Interviewer: The starting design is an antibody Fv against a Streptomyces protein of peptidase inhibitor family I36.

Target sequence: MAGAWGVVGSAPAVSAEPGCEIRENSPHADWGGMSFPIDLYCTNTPGDVTSQSFFGSPVTGRMTKTTSWFVCWKIGAPHSGKNSVWYYTKGDEVVNNPGQQGWGYMPASALGTTKAPFPGLRKCSWG

Starting design: VH: QVQLQQSGPRLVRPSQTLSLTCAISGDSISTSDNYWSWIRQSPSRGLEWLGRTKLRPRPTNYYAVSVKSRITVNPDTSRNQFTLQLNSVTPEDTALYYCAREYDNEYSGDYFDYWGQGTLVTVSS VL: QSALTQPASVSGSPGQSITISCTGTSSDIGLINFVSWYQQHPDKAPKVLLYDVTKRASGVSSRFSGSKSGNTASLTISGLQAEDQADYHCSSYTYLDPSVFGGGTKLTVL

The predicted pose of the binder on its target:
Amino acid sequence: MAGAWGVVGSAPAVSAEPGCEIRENSPHADWGGMSFPIDLYCTNTPGDVTSQSFFGSPVTGRMTKTTSWFVCWKIGAPHSGKNSVWYYTKGDEVVNNPGQQGWGYMPASALGTTKAPFPGLRKCSWG
Amino acid sequence: QVQLQQSGPRLVRPSQTLSLTCAISGDSISTSDNYWSWIRQSPSRGLEWLGRTKLRPRPTNYYAVSVKSRITVNPDTSRNQFTLQLNSVTPEDTALYYCAREYDNEYSGDYFDYWGQGTLVTVSS
Amino acid sequence: QSALTQPASVSGSPGQSITISCTGTSSDIGLINFVSWYQQHPDKAPKVLLYDVTKRASGVSSRFSGSKSGNTASLTISGLQAEDQADYHCSSYTYLDPSVFGGGTKLTVL
């Protein structure tokens, strides 16, 4: 029975709900080299990724996927989710400001959870 | 445990730069995960947050909209302190100035858990 | 021009409970759970009492409690003591500025 490796490896996600989970070993880096060791992997509606945490700021990217990762949250303008939480992410398409590589914000109302901020995701270090 | 000690001039003429220093003991500005803020207090405006600096994970500054064109907050790692510079002051900038540690509550909102003793700065000609 | 409105003064007698209000908008109070409260004695720096609407800072007596309803946050002080005589300031986060303050409330203990 040589060479059989156990297929059981990963611990269960700590803050899981259907379609949304915190992942503690999913590092990302933004265009400026800021590192994010933890993400929220969560269902989402497709939509714009904006340069600032309010509607009407320049659209830097577009999220065309329906499950995406989000690396931190910050407070921004109120939105239809009846809170002010916005998540930092990278759109899968670049729109404006190509130096930002599609990075920007999406409102918490775009995510497939009512938890805002999602438990276990860190606040963005800038605010 | 953490203590903030302020220094700087108490009288500044209009159009000049107000400069204050906040020395930190019991924490390290170079390794702390917290923000270092300036707040002022006047009878007409009450408490007013002005701006903050943070060195980890990378140097970051953020300034209140009302003063962002005139303010600079600088860390000084060699002296474990940070400074406020407010340019082009007017009598409206007369206030009691505080430095404060802004606790970075990683999963929730921030708050100011340690404050300096305050410095009353008068701007007059 | 503070963004948050507090009563200028309140008073109470030793042993009573009092409540200090802090009213803003949906964008600074109603939709945000990051309200903090500070106590300031004469000629002293402010000291944090509460954060995140209801949580007490380390070493703060359970006589201090917080709540929020709609666009109004409230600080309640039960069992008033003479040393509670001070100014009280609320603060909240806004998307324009990470911290805004109320105008402050002077509590007199009679």

How does it sit?

Designer: The structures and changes in binding described here are all predictions, not measurements. Numbering is sequential along each chain; binder residues are marked heavy or light, and the rest are the target's.

CDR-H3 lies along the target loop from G120 to K123, with heavy D104 and heavy D110 forming salt bridges to K123. The other heavy loops reach M34, S125 and W126. The light chain covers the strand from W73 to G76 and the loop after it.

Interviewer: Light F34 rests against W73 and I75. Does light F34→W compromise recognition of the target?

Designer: Yes, predicted recognition is compromised, so phenylalanine stays. The variant has no reliable pose, though the larger indole may be too bulky where CDR-L1 meets the strand.

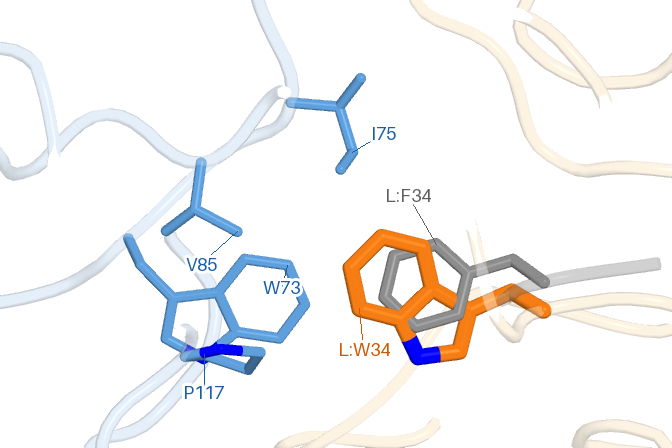
Light F34→W near W73, I75, V85 and P117, with the old side chain gray, the new one orange and target residues blue. Each close-up shows one of several predicted models, with close polar atoms joined by dashes; only those that persist from model to model count as bonds in the text.

Interviewer: Heavy Y107 lies across G120, L121 and R122. Is heavy Y107→D likely to harm binding?

Designer: Yes, it is predicted to be harmful and is dropped. No dependable arrangement emerges. Aspartate might seem a good partner for R122, but it probably cannot replace the ring's broad surface.

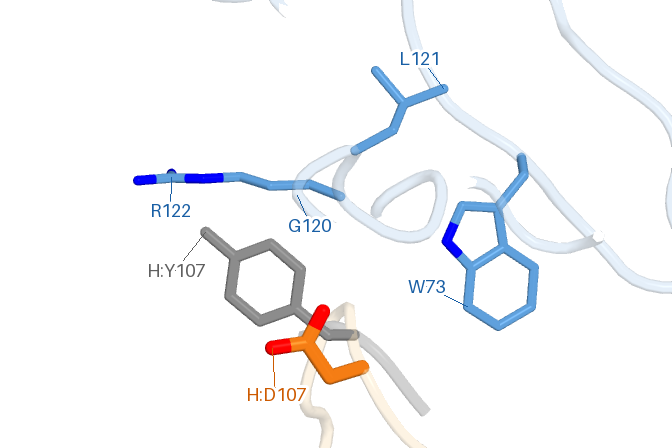
Heavy Y107→D, laid onto the earlier design's pose, with W73, G120, L121 and R122.

Interviewer: In CDR-H2, heavy R58 leans on M34. How is binding affected by heavy R58→H?

Designer: Negatively, in the predictions, so arginine stays. Histidine's placement is uncertain; perhaps it lacks the reach of arginine, whose long stem can pack against methionine.

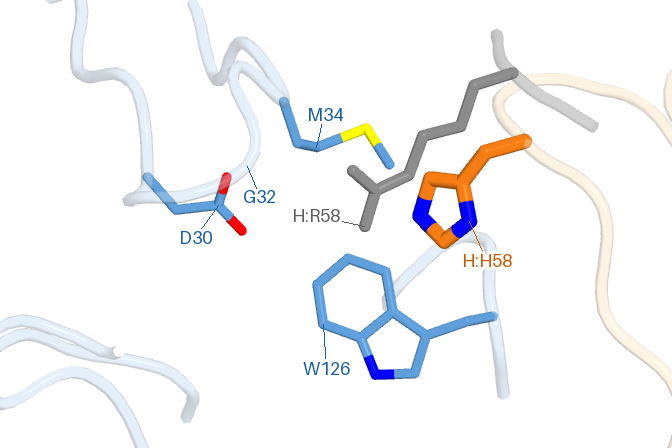
Heavy R58→H with target D30, G32, M34 and W126.

Interviewer: Heavy S108, in CDR-H3, only grazes W73 and K123. Could heavy S108→G give the binder a tighter hold?

Designer: Yes, a tighter predicted hold, making this the best design so far. Glycine grazes the same residues, and heavy Y35 loses its hydrogen bond to the S125 backbone, so the contacts don't explain the gain. Glycine may allow the loop a more comfortable backbone shape.

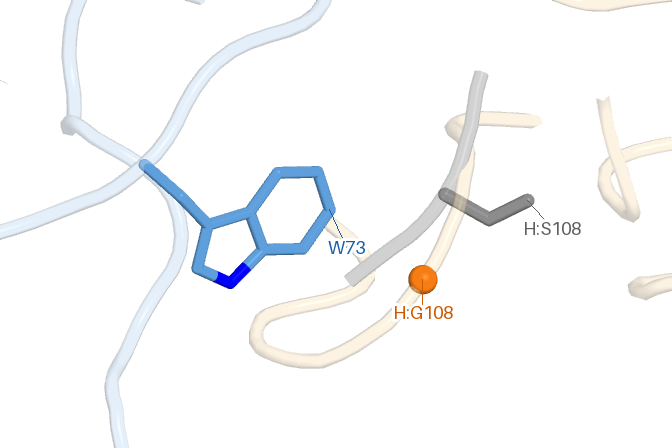
Heavy S108→G beside target W73.

Interviewer: Light P98, in CDR-L3, has no lasting contact with the target. True or false: light P98→R would outperform the best design so far.

Designer: True, it is expected to bind better, and it carries forward. Arginine makes no consistent contact either, but neighbouring light D97 gains a salt bridge to K74. Packing on I75 shifts to light I32, away from light Y93 and light Y95. Removing the rigid proline plausibly lets the loop resettle.

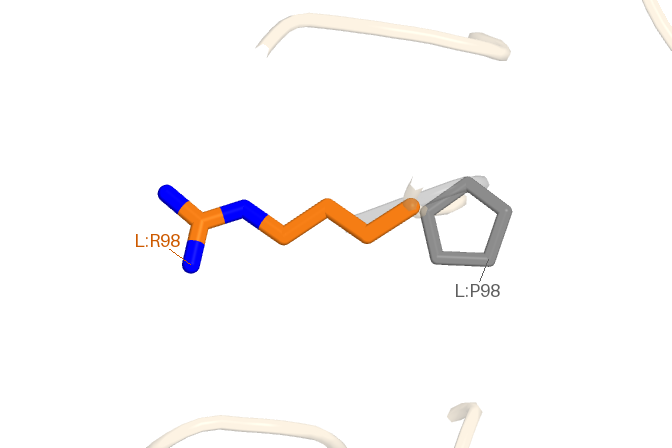
Light P98→R, with no target residue close enough to draw.

Interviewer: Heavy Y35, in CDR-H1, now touches W126 and hydrogen-bonds to its backbone, while light I32, in CDR-L1, sits against I75. Is heavy Y35→M/light I32→K an upgrade?

Designer: No, a large predicted downgrade, and neither is kept. There is no trustworthy pose to inspect. Methionine lacks the hydroxyl, and lysine would bring charge to hydrophobic I75, but either mutation or both could be responsible.

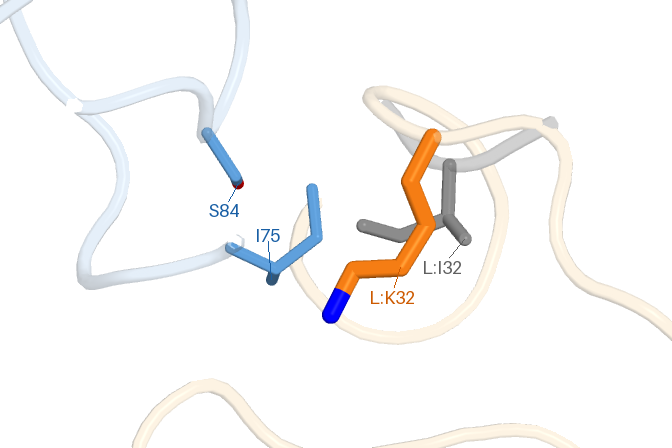
Light I32→K with target I75 and S84.

Interviewer: Light Y95, in CDR-L3, covers G76 and A77. Does light Y95→P compromise recognition?

Designer: Yes, modelled recognition suffers severely, so tyrosine stays. Proline touches I75 and G76 but misses A77, and light I32 comes off I75. The small ring probably covers less of the strand while also constraining the loop.

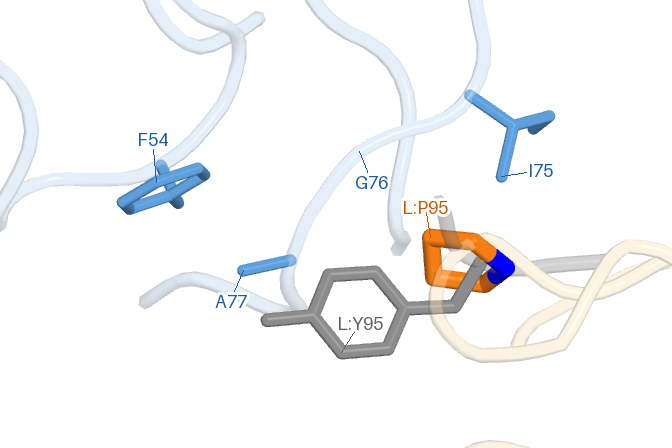
Light Y95→P with target F54, I75, G76 and A77.

Interviewer: Heavy T60, in CDR-H2, just brushes W126. Is heavy T60→I likely to be harmful?

Designer: No, it is predicted to be beneficial and joins the best design so far. Isoleucine settles against W126, and heavy Y107 gains a hydrogen bond to R122. A larger, nonpolar side chain seems to suit the tryptophan better than threonine does.

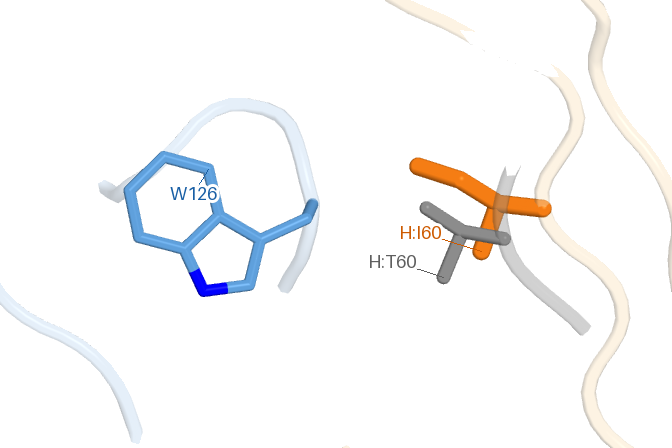
Heavy T60→I beside target W126.

Interviewer: Heavy Y35 still hydrogen-bonds to the W126 backbone. How is binding affected by heavy Y35→F?

Designer: It isn't, really: the prediction is about level, and tyrosine stays. Phenylalanine gives up the bond and only skims W126, which suggests the hydroxyl adds little. A hydrogen bond may do no more than repay the cost of shedding water.

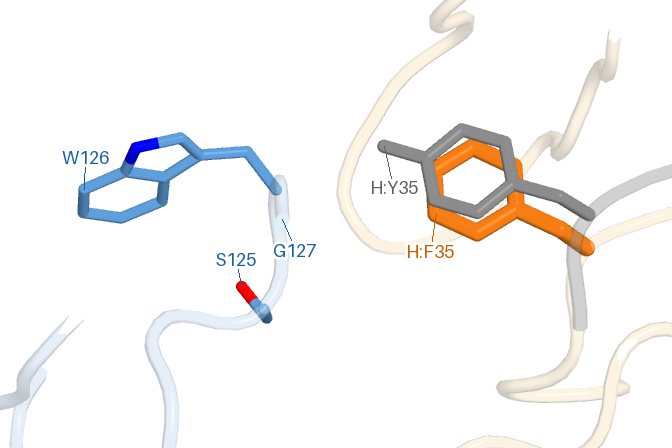
Heavy Y35→F with target S125, W126 and G127.

Interviewer: Heavy Y107 now spans A11, P12, G120, L121 and R122, with that hydrogen bond to R122. Could heavy Y107→L tighten the hold?

Designer: No, the computed hold is looser, and leucine is set aside. It keeps only the G120 contact. Together with the aspartate result, this suggests the site favors a broad aromatic side chain over charge or hydrophobicity alone.

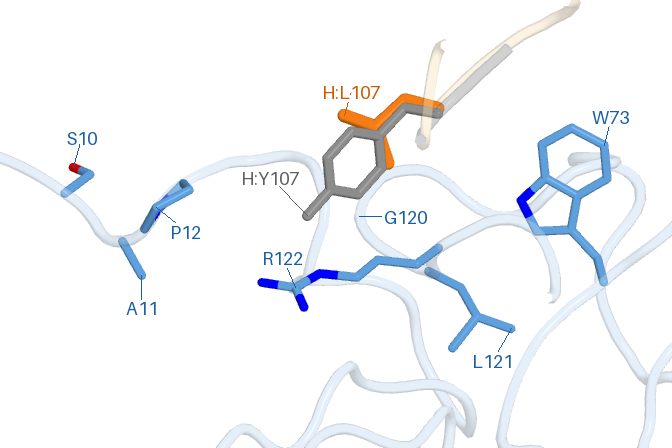
Heavy Y107→L with target residues including A11, P12, G120, L121 and R122.

Interviewer: Light L31, in CDR-L1, meets P78, K82 and N83, and light Y95 still covers G76 and A77. True or false: light L31→G/light Y95→H would outperform the best design so far.

Designer: False, it is predicted to underperform by a wide margin and is discarded. Glycine scarcely reaches K82, N83 and A116, histidine only brushes I75, and heavy Y107 leaves A11 and P12. Thinner packing at both sites is the likely cause, though their shares can't be separated.

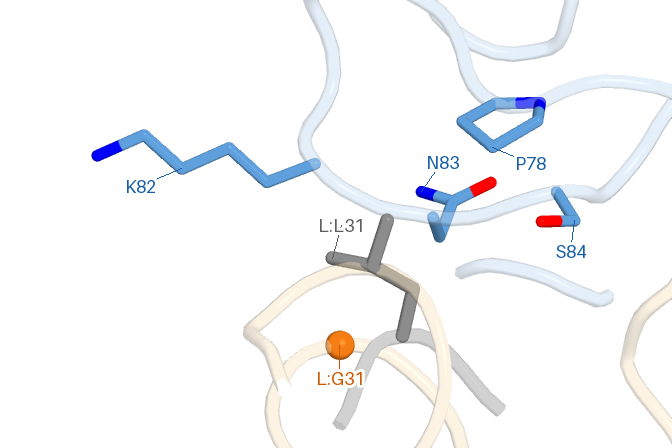
Light L31→G with target P78, K82, N83 and S84.

Interviewer: Heavy Y107 keeps its spread over A11, P12 and G120 to R122, then, and light F34 touches W73, I75 and P117. Is heavy Y107→M/light F34→G an upgrade?

Designer: No, a steep downgrade in predicted binding, so both rings stay. The variant cannot be placed with confidence. Removing two aromatics probably strips out much of the packing, but neither loss is isolated here.

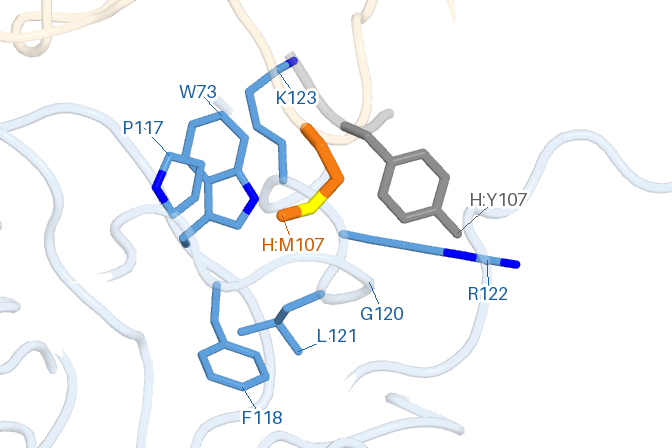
Heavy Y107→M, laid onto the earlier design's pose, with target residues including W73, P117, G120, L121 and R122.

Interviewer: Light D97, in CDR-L3, has its salt bridge to K74 and touches G127. Does light D97→F compromise recognition?

Designer: Yes, predicted recognition falls sharply, and aspartate remains. Phenylalanine lies against both residues, but the salt bridge is gone and heavy Y107 loses A11. The charge pairing appears to matter more than filling the space.

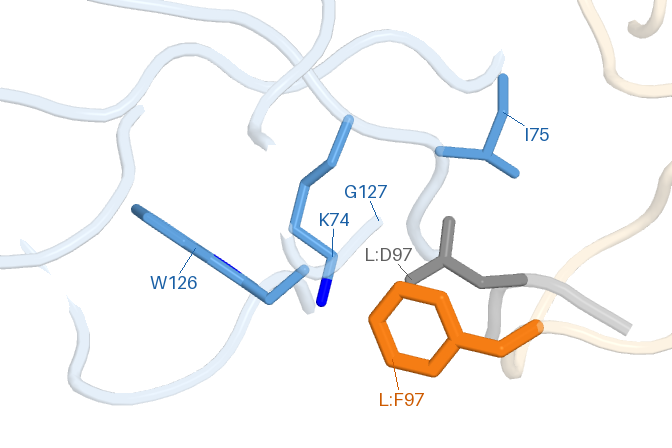
Light D97→F with target K74, I75, W126 and G127.

Interviewer: Heavy E106, in CDR-H3, makes a backbone-to-backbone hydrogen bond with K123, and light L31 rests on P78, K82 and N83. Is heavy E106→L/light L31→D likely to be harmful?

Designer: No, the pair is predicted to be beneficial, and both are kept. Leucine preserves the backbone bond, and aspartate touches K82 and N83 but not P78. Heavy N105 gains a backbone hydrogen bond to K123, while heavy Y107 loses its bond to R122. Aspartate may suit the positive K82, although no salt bridge appears, or CDR-H3 may sit better. Neither mutation can take the credit alone.

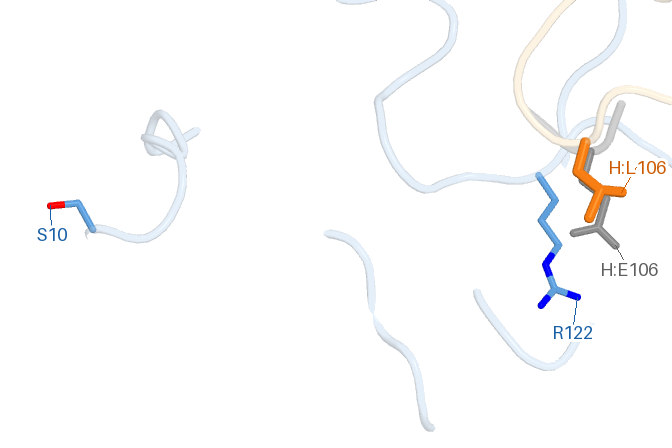
Heavy E106→L with target S10 and R122.

Interviewer: Which design comes out best overall?

Designer: The one carrying heavy T60→I/heavy E106→L/heavy S108→G/light L31→D/light P98→R. Its predicted binding is far better than the start's, and its interface is modelled with confidence.

Its sequence: VH: QVQLQQSGPRLVRPSQTLSLTCAISGDSISTSDNYWSWIRQSPSRGLEWLGRTKLRPRPINYYAVSVKSRITVNPDTSRNQFTLQLNSVTPEDTALYYCAREYDNLYGGDYFDYWGQGTLVTVSS VL: QSALTQPASVSGSPGQSITISCTGTSSDIGDINFVSWYQQHPDKAPKVLLYDVTKRASGVSSRFSGSKSGNTASLTISGLQAEDQADYHCSSYTYLDRSVFGGGTKLTVL

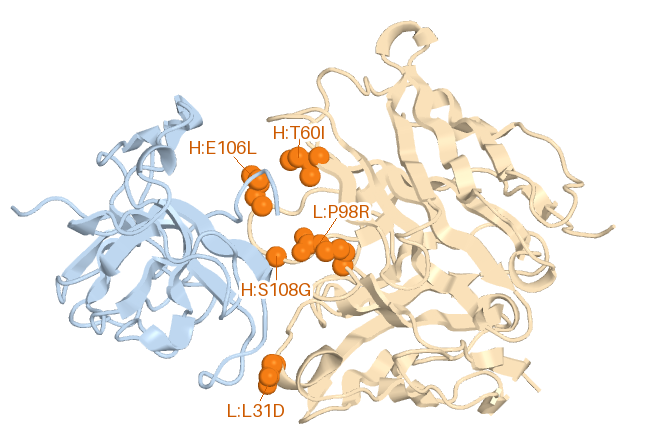
The whole final complex, with the target pale blue, the binder pale orange and side chains that differ from the start as orange spheres.

Interviewer: What does this target want from a binder?

Designer: The predictions favor aromatic packing: tyrosine at heavy 107 along G120 to R122, phenylalanine at light 34 on W73 and I75, and tyrosine at light 95 over G76 and A77. They also favor isoleucine at heavy 60 against W126, arginine over histidine at heavy 58, and aspartate at light 97, apparently for K74, though that bridge is not evident in the final interface. Heavy D104 and heavy D110 pair with K123 in both the starting and final designs, but no round varies them.

Glycine at heavy 108 and arginine at light 98 seem to help through loop shape, even though that arginine ends up near the like-charged K74. Leucine at heavy 106 and aspartate at light 31 are favored as a pair, and the hydroxyl of heavy Y35 looks dispensable. The predictions argue against trading the key rings for smaller side chains, enlarging light F34 to tryptophan, or replacing the charge of light D97 with hydrophobic bulk.